The target is a helix-turn-helix transcriptional regulator from Pseudomonadota, possibly one domain of a larger protein.

Target sequence: MKLSKALKAFAERAKESDTYWVERAKLDFAQGLEEQRIRAGMTYAAIAEKLGTSAAYISKVFRGDANLTIESMVKLARSTDSKVSIQIVNEKFDAQRWANTISAQAKSVPVQAIRTPTVVRIDKYRQNDDAPRAA

Starting binder: DEDDIEELMEEAMEELQQLLEAYEEKAEEGEEDREEALVEYLKQIREIQAMMMALVRKNKDPKERKKLRRRLNKMMKKEREIERRFRR

Computed backbone of the complex, before any changes:
Amino acid sequence: MKLSKALKAFAERAKESDTYWVERAKLDFAQGLEEQRIRAGMTYAAIAEKLGTSAAYISKVFRGDANLTIESMVKLARSTDSKVSIQIVNEKFDAQRWANTISAQAKSVPVQAIRTPTVVRIDKYRQNDDAPRAA
Amino acid sequence: DEDDIEELMEEAMEELQQLLEAYEEKAEEGEEDREEALVEYLKQIREIQAMMMALVRKNKDPKERKKLRRRLNKMMKKEREIERRFRR
Repeated sequence: MKLSKALKAFAERAKESDTYWVERAKLDFAQGLEEQRIRAGMTYAAIAEKLGTSAAYISKVFRGDANLTIESMVKLARSTDSKVSIQIVNEKFDAQRWANTISAQAKSVPVQAIRTPTVVRIDKYRQNDDAPRAA
Repeated sequence: DEDDIEELMEEAMEELQQLLEAYEEKAEEGEEDREEALVEYLKQIREIQAMMMALVRKNKDPKERKKLRRRLNKMMKKEREIERRFRR
């Protein structure tokens, strides 16, 4: 992330508050819902009709601009043939680092299958495989 | 503090614009390795978006909050257009 010093200081302070995490959760839900809407081939209008609500409300939801109830989240997900799955994780959990670690393991290059088990151990703790493997 | 909110928002908007341009440019390359770079750009985009929404909520004027939210929504639409074009 390429941020000014002032913006970095604000970000650190914001992460100490509920407000930042509320906004993050709303954006994360909206993004997941958008992925499911696209998979299901649905328009915002179709979702609004199915749920008996306005297209304006649906647009607000997909912008991450609505503070939804759990009930609303469930109805929205079900309208796109998906479901809500909720995880509450430790504050120090690094989901991006975890996903990168799992992805690197899953993408063991077939040509180097022999070298992959040898490389993965203690060195992976020091750096999360930032360097390209075999390209 | 609150004197800096508008300045911080403009800085965040500029950074988000630069990230969206980098994301689009990387997506256009078609390189096999681009997925990891795209994930990293999206992570940074989401962090800035959340921070900008938090800045919007600190603004006490409802009309200004609505104007700032519309600006942010415009950039979210651009991000989704890029995804639709290169990723599904």

The site spans a nonpolar patch around the target's Leu7, Phe10 and Ala11, a more polar helical stretch from Tyr20 to Ile38, and the region of Arg63 and Asp65. The binder is an 88-residue miniprotein with three helices. Each round makes replacements in the template, the best binder so far. All structures, and all verdicts on whether binding rises, falls or holds, come from computation rather than measurement.

## Round 1: positions 39, 47 and 51

With glutamine in place of Val39, serine in place of Glu47 and phenylalanine in place of Met51, predicted affinity is lower, and the template stays. Met51, on helix 2, lies against the target's Leu7, Phe10 and Ala11, while the other two residues only graze the target. A rigid ring may fit that patch poorly, but the variant cannot be placed reliably, so the cause is uncertain.

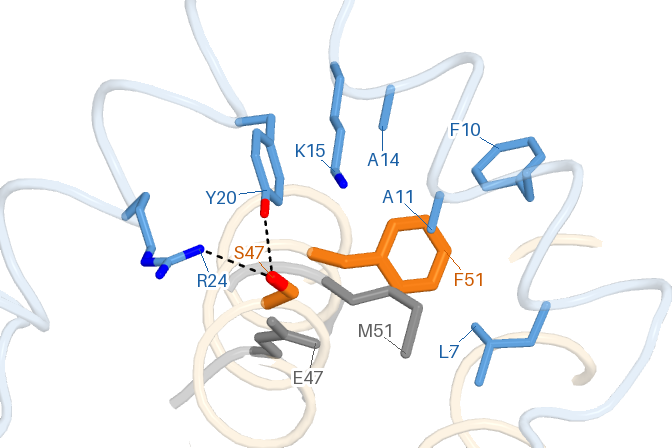
Phe51 and Ser47 near the target's Phe10, Ala11 and Tyr20, with old side chains gray, new ones orange and target residues blue. Each close-up shows one of several predicted models, with close polar atoms joined by dashes; the discussion ignores those that don't recur across predictions.

## Round 2: positions 11, 12 and 50

Tryptophan in place of Glu11, glutamate in place of Ala12 and leucine in place of Ala50 score far below the template and are dropped. Originally, Glu11 hydrogen-bonds to the target's Ser4, Ala12 meets its Leu7, and Ala50 meets its Tyr20 and Arg24. All the new side chains are larger, so crowding is plausible, though no dependable model of the complex emerges.

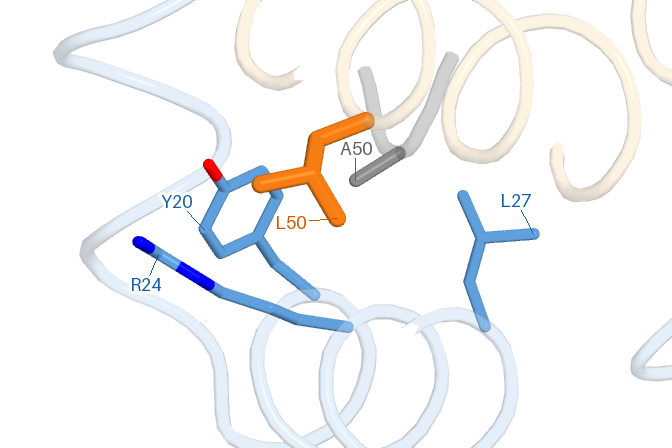
Leucine in place of Ala50, with the target's Tyr20, Arg24 and Leu27.

## Round 3: positions 15, 43 and 69

For leucine in place of Glu15, serine in place of Lys43 and lysine in place of Arg69, the predicted effect is positive. This becomes the template. On helix 1, Glu15 lay against the target's Lys2 and Leu3; leucine meets Met1 and Leu3, a likely better match for a nonpolar side chain. The binder's Leu19 also reaches Met1. Lys69 keeps the salt bridge to the target's Asp65, while Ser43 gives up contact with its Gln96. The individual contributions cannot be separated.

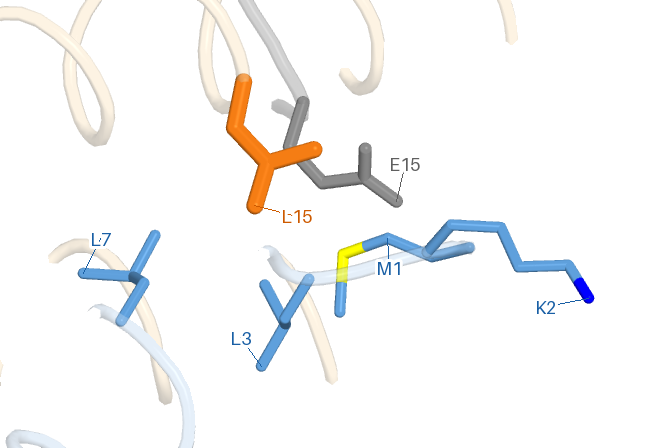
Leucine in place of Glu15, with the target's Met1, Lys2 and Leu3.

## Round 4: positions 35, 42 and 50

Predicted affinity is much lower with glutamine in place of Glu35, methionine in place of Leu42 and asparagine in place of Ala50, and none is kept. The variant's placement is unreliable. Of the original residues, only Ala50 sits snugly on the target, against Tyr20, Glu23 and Arg24. As in round 2, a larger side chain may lack room there.

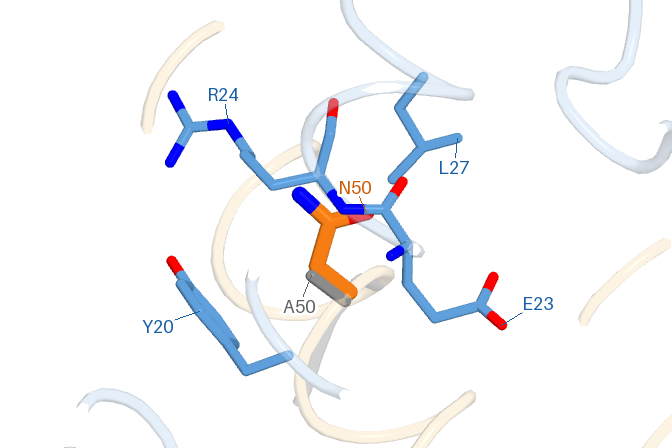
Asparagine in place of Ala50, laid onto the earlier pose beside the target's Tyr20, Glu23 and Arg24.

## Round 5: positions 40, 84 and 87

Glutamine in place of Glu40, glutamate in place of Arg84 and methionine in place of Arg87 score above the template and are carried forward. None of the old residues held a steady contact. Glu84, on helix 3, now forms a salt bridge with the target's Arg37, so the charge reversal may help despite the target's Glu34 nearby. Gln40 meets the target's Gln96, and Met87 brushes its Glu35 and Ile38.

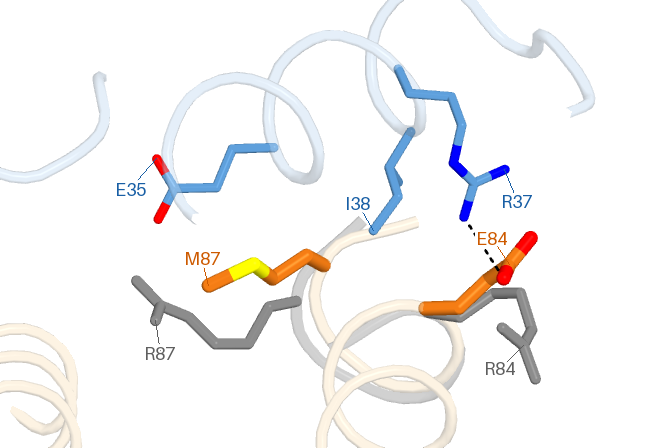
Glu84 and Met87 by the target's Glu35, Arg37 and Ile38, with the old binder laid onto the new pose.

## Round 6: position 74

Alanine in place of Lys74 has a negative predicted effect, so lysine stays. Neither residue makes lasting contact with the target from this spot on helix 3, and the contacts leave the result unexplained.

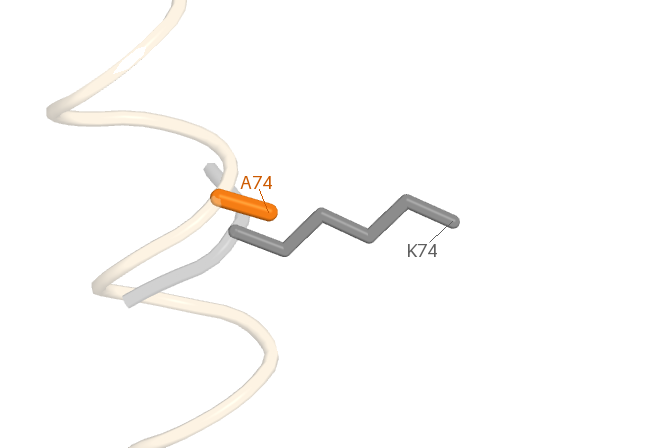
Alanine in place of Lys74, with no target residue close enough to draw.

## Round 7: positions 36, 46 and 57

A variant with arginine in place of Glu36, threonine in place of Arg46 and asparagine in place of Arg57 scores below the template and is set aside. Arg46 lies along the target's Arg24 and Leu27 and hydrogen-bonds to its Gln31; the shorter threonine no longer reaches Gln31. Asn57 trades a salt bridge with the target's Glu23 for a hydrogen bond. Either loss could matter, whereas position 36 has no steady partner before or after.

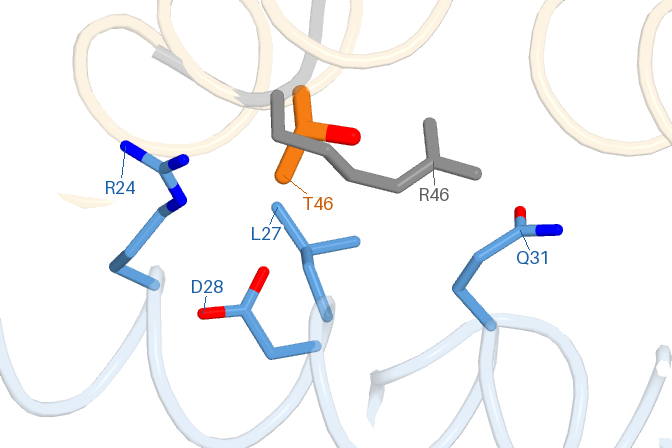
Threonine in place of Arg46, with the target's Arg24, Leu27 and Gln31.

## Round 8: position 46

With serine alone in place of Arg46, predicted affinity is far lower, and arginine is retained. Serine only skims the target's Arg24, losing Leu27 and Gln31, and the binder shifts position. This isolates Arg46 as important, probably because its long side chain supplies both packing and a hydrogen bond.

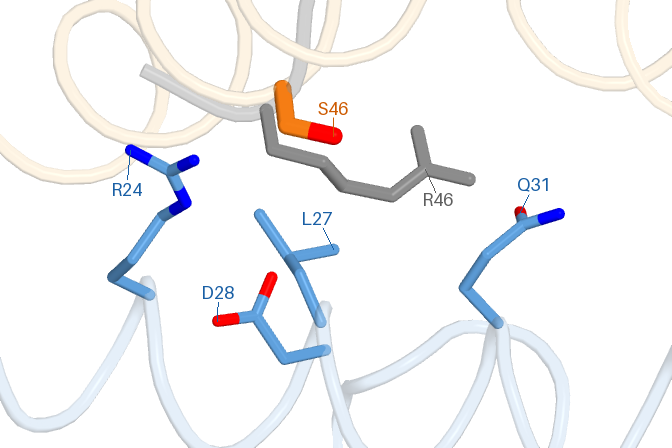
Serine in place of Arg46, with the target's Arg24, Leu27 and Gln31.

## Round 9: positions 39, 51 and 54

The predicted effect of proline in place of Val39, leucine in place of Met51 and valine in place of Ala54 is positive, giving a new template. Ala54 hardly reached the target, but valine settles against its Phe10, Thr19 and Tyr20, plausibly filling spare room with nonpolar surface. Leu51 keeps the target's Phe10, Ala11 and Tyr20 while losing Leu7. Pro39 has no steady contact. The credit belongs to the set.

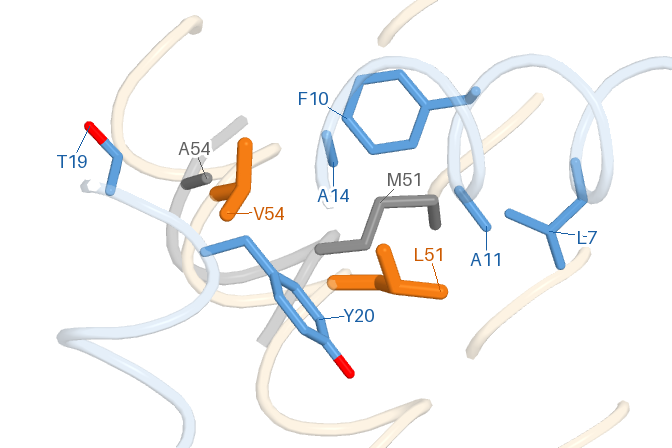
Leu51 and Val54 with the target's Phe10, Ala11, Thr19 and Tyr20.

## Round 10: position 57

Lysine in place of Arg57 scores about level with the template, which is unchanged. Lysine loses contact with the target's Thr19 and sits near its like-charged Lys26, but preserves the salt bridge to Glu23. Either positive side chain appears to serve.

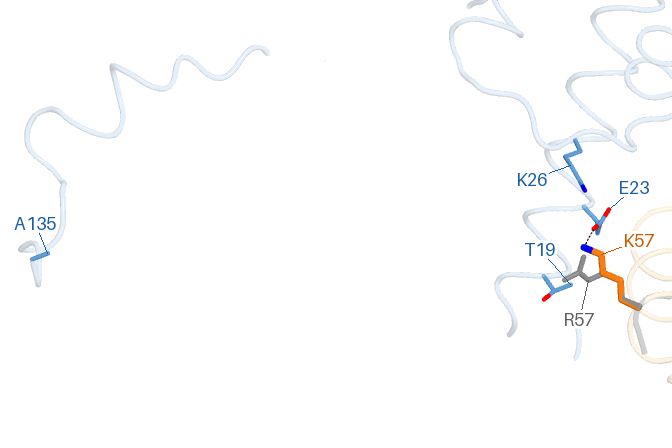
Lysine in place of Arg57, with the target's Thr19, Glu23 and Lys26.

## Round 11: position 83

Predicted affinity is higher with threonine in place of Glu83, and the replacement is adopted. Glutamate hydrogen-bonded to the target's Gln31 but sat near its negative Glu34; neutral threonine just brushes Ile38. The binder's Leu42 gains contact with Gln31, while its Arg80 loses the target's Glu34 and the Phe62 backbone. Relief of charge repulsion may outweigh the lost hydrogen bonds.

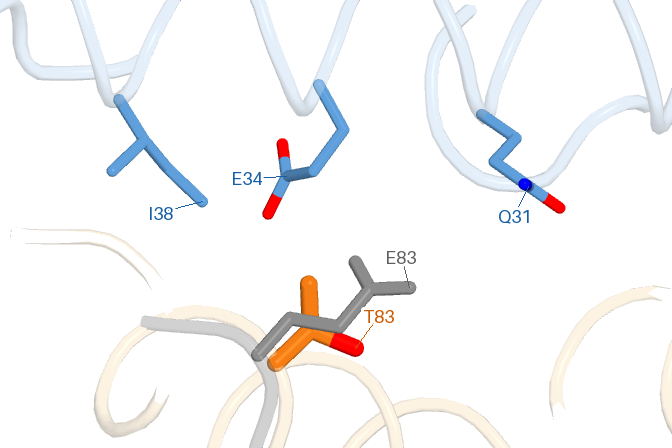
Threonine in place of Glu83, with the target's Gln31, Glu34 and Ile38.

## Round 12: positions 47, 57 and 84

Aspartate in place of Glu47, alanine in place of Arg57 and lysine in place of Glu84 together have a negative predicted effect and are not kept. Asp47 switches its salt bridge from the target's Lys15 to Arg24 and hydrogen-bonds to Tyr20. Ala57 and Lys84 give up the bridges to the target's Glu23 and Arg37, losses that may account for the drop.

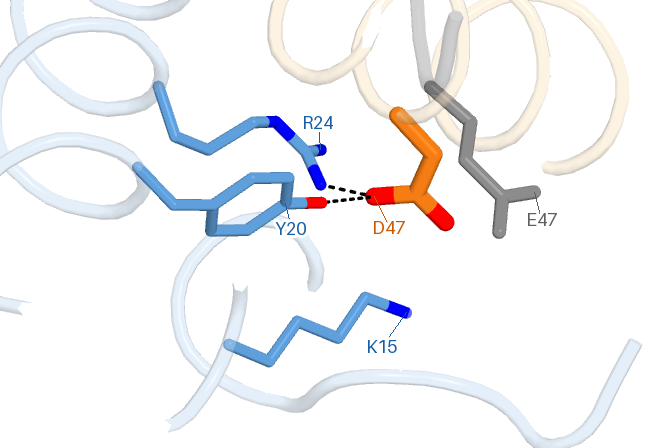
Aspartate in place of Glu47, with the target's Lys15, Tyr20 and Arg24.

## Round 13: positions 11, 40 and 50

With methionine in place of Glu11, phenylalanine in place of Gln40 and proline in place of Ala50, the design scores below the template, which stands. Met11 meets the target's Leu3 and Ala6 but forfeits the hydrogen bonds to Ser4. Pro50 keeps alanine's partners and adds the target's Leu27, yet the binder shifts and its Arg46 loses packing against Arg24 and Leu27. Proline may distort helix 2. Position 40 makes no lasting contact either way.

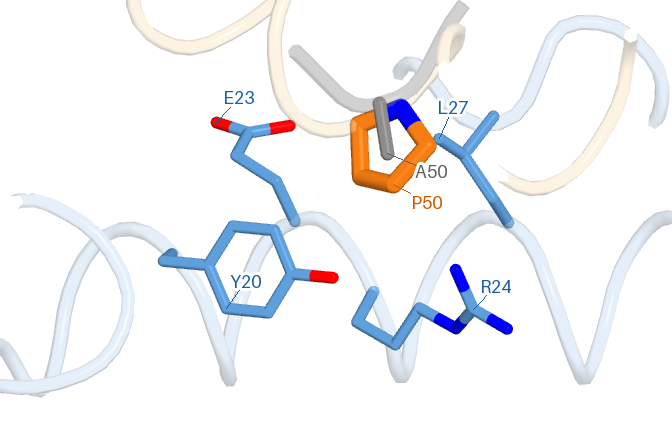
Proline in place of Ala50 by the target's Tyr20, Glu23, Arg24 and Leu27, with the old binder laid onto the new pose.

## Round 14: positions 55, 69 and 73

Tryptophan in place of Leu55, glutamine in place of Lys69 and aspartate in place of Asn73 give lower predicted affinity and are discarded. Position 55 loses the target's Phe10, as do the binder's Leu51, Val54 and Lys58, suggesting that tryptophan disrupts this cluster. Neutral Gln69 loses the bridge to the target's Asp65, although the binder's Arg57 picks one up. Asp73 retains only slight contact with the target's Arg63.

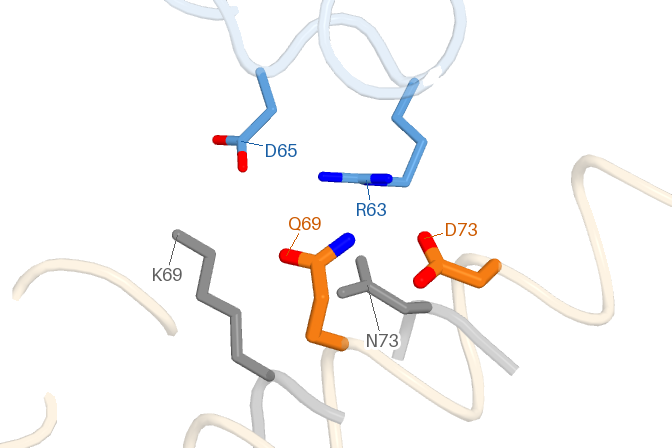
Gln69 and Asp73 with the target's Arg63 and Asp65.

## Round 15: position 35

Aspartate in place of Glu35 leaves predicted affinity essentially unchanged, and the template is kept. The result fits a replacement that preserves charge at a helix 2 position with no steady target contact.

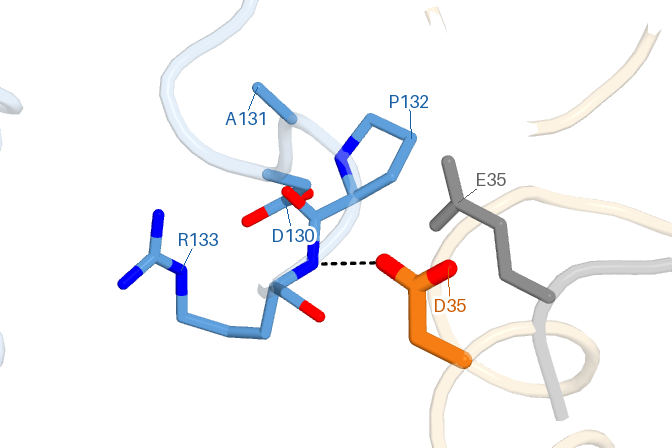
Aspartate in place of Glu35, with the target's Asp130, Ala131, Pro132 and Arg133.

## Round 16: positions 8, 51 and 87

The predicted effect is strongly negative for phenylalanine in place of Leu8, serine in place of Leu51 and leucine in place of Met87, so none is adopted. Phe8 keeps the target's Ala6 but loses Leu7 and Phe10. Small, polar Ser51 keeps Phe10 but loses Ala11 and Tyr20, and the binder's Val54 and Lys58 also leave Phe10. Leu87 preserves methionine's contacts, so disrupted packing around Phe10 is the likelier cause.

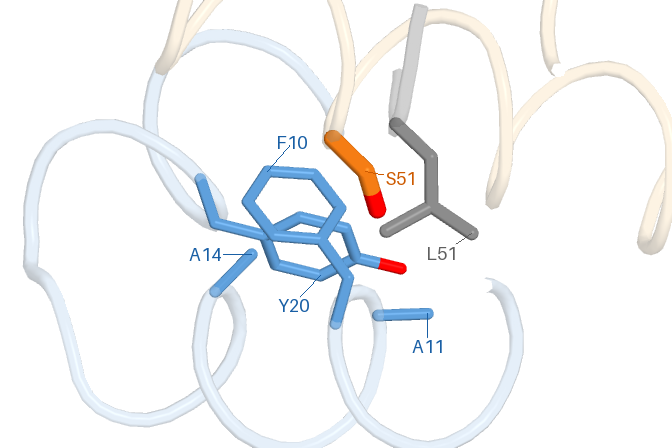
Serine in place of Leu51, with the target's Phe10, Ala11 and Tyr20.

## What the predictions favor

The best design is the round 11 template, which also carries the replacements from rounds 3, 5 and 9. It scores far above the start, and its interface is modelled with confidence.

Final binder: DEDDIEELMEEAMELLQQLLEAYEEKAEEGEEDREEALPQYLSQIREIQALMMVLVRKNKDPKERKKLKRRLNKMMKKEREITERFMR

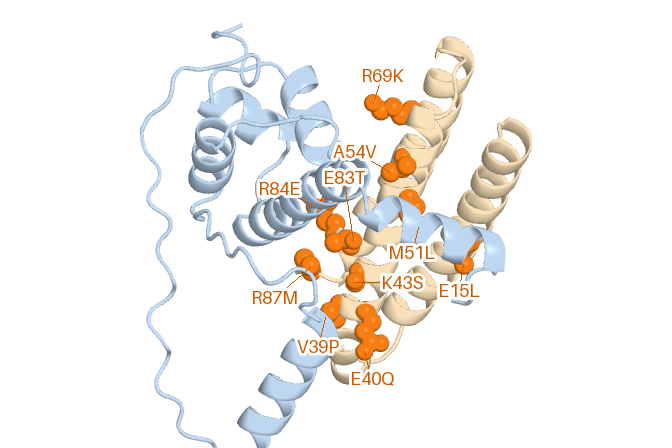
The final complex, with the target pale blue, the binder pale orange and side chains that differ from the start as orange spheres.

The predictions favor medium-sized aliphatic side chains around the target's Phe10, supplied by the binder's Leu8, Leu51, Val54 and Leu55, with Leu15 against the target's Met1 and Leu3. Along the target's Tyr20 to Gln31 stretch, they favor a small alanine at binder position 50 and a long arginine at 46.

Polar pairs complete the modelled interface: the binder's Glu11 with the target's Ser4, Glu47 with Lys15, arginine or lysine at 57 with Glu23, Lys69 with Asp65, and Glu84 with Arg37. At binder position 83, near the target's Glu34, neutral threonine is preferred to glutamate.

The predictions argue against shortening Arg46. Less certainly, because the replacements came in groups, they disfavor aromatic rings at binder positions 8, 51 and 55, serine at 51, larger residues or proline at 50, and removal of the paired charges.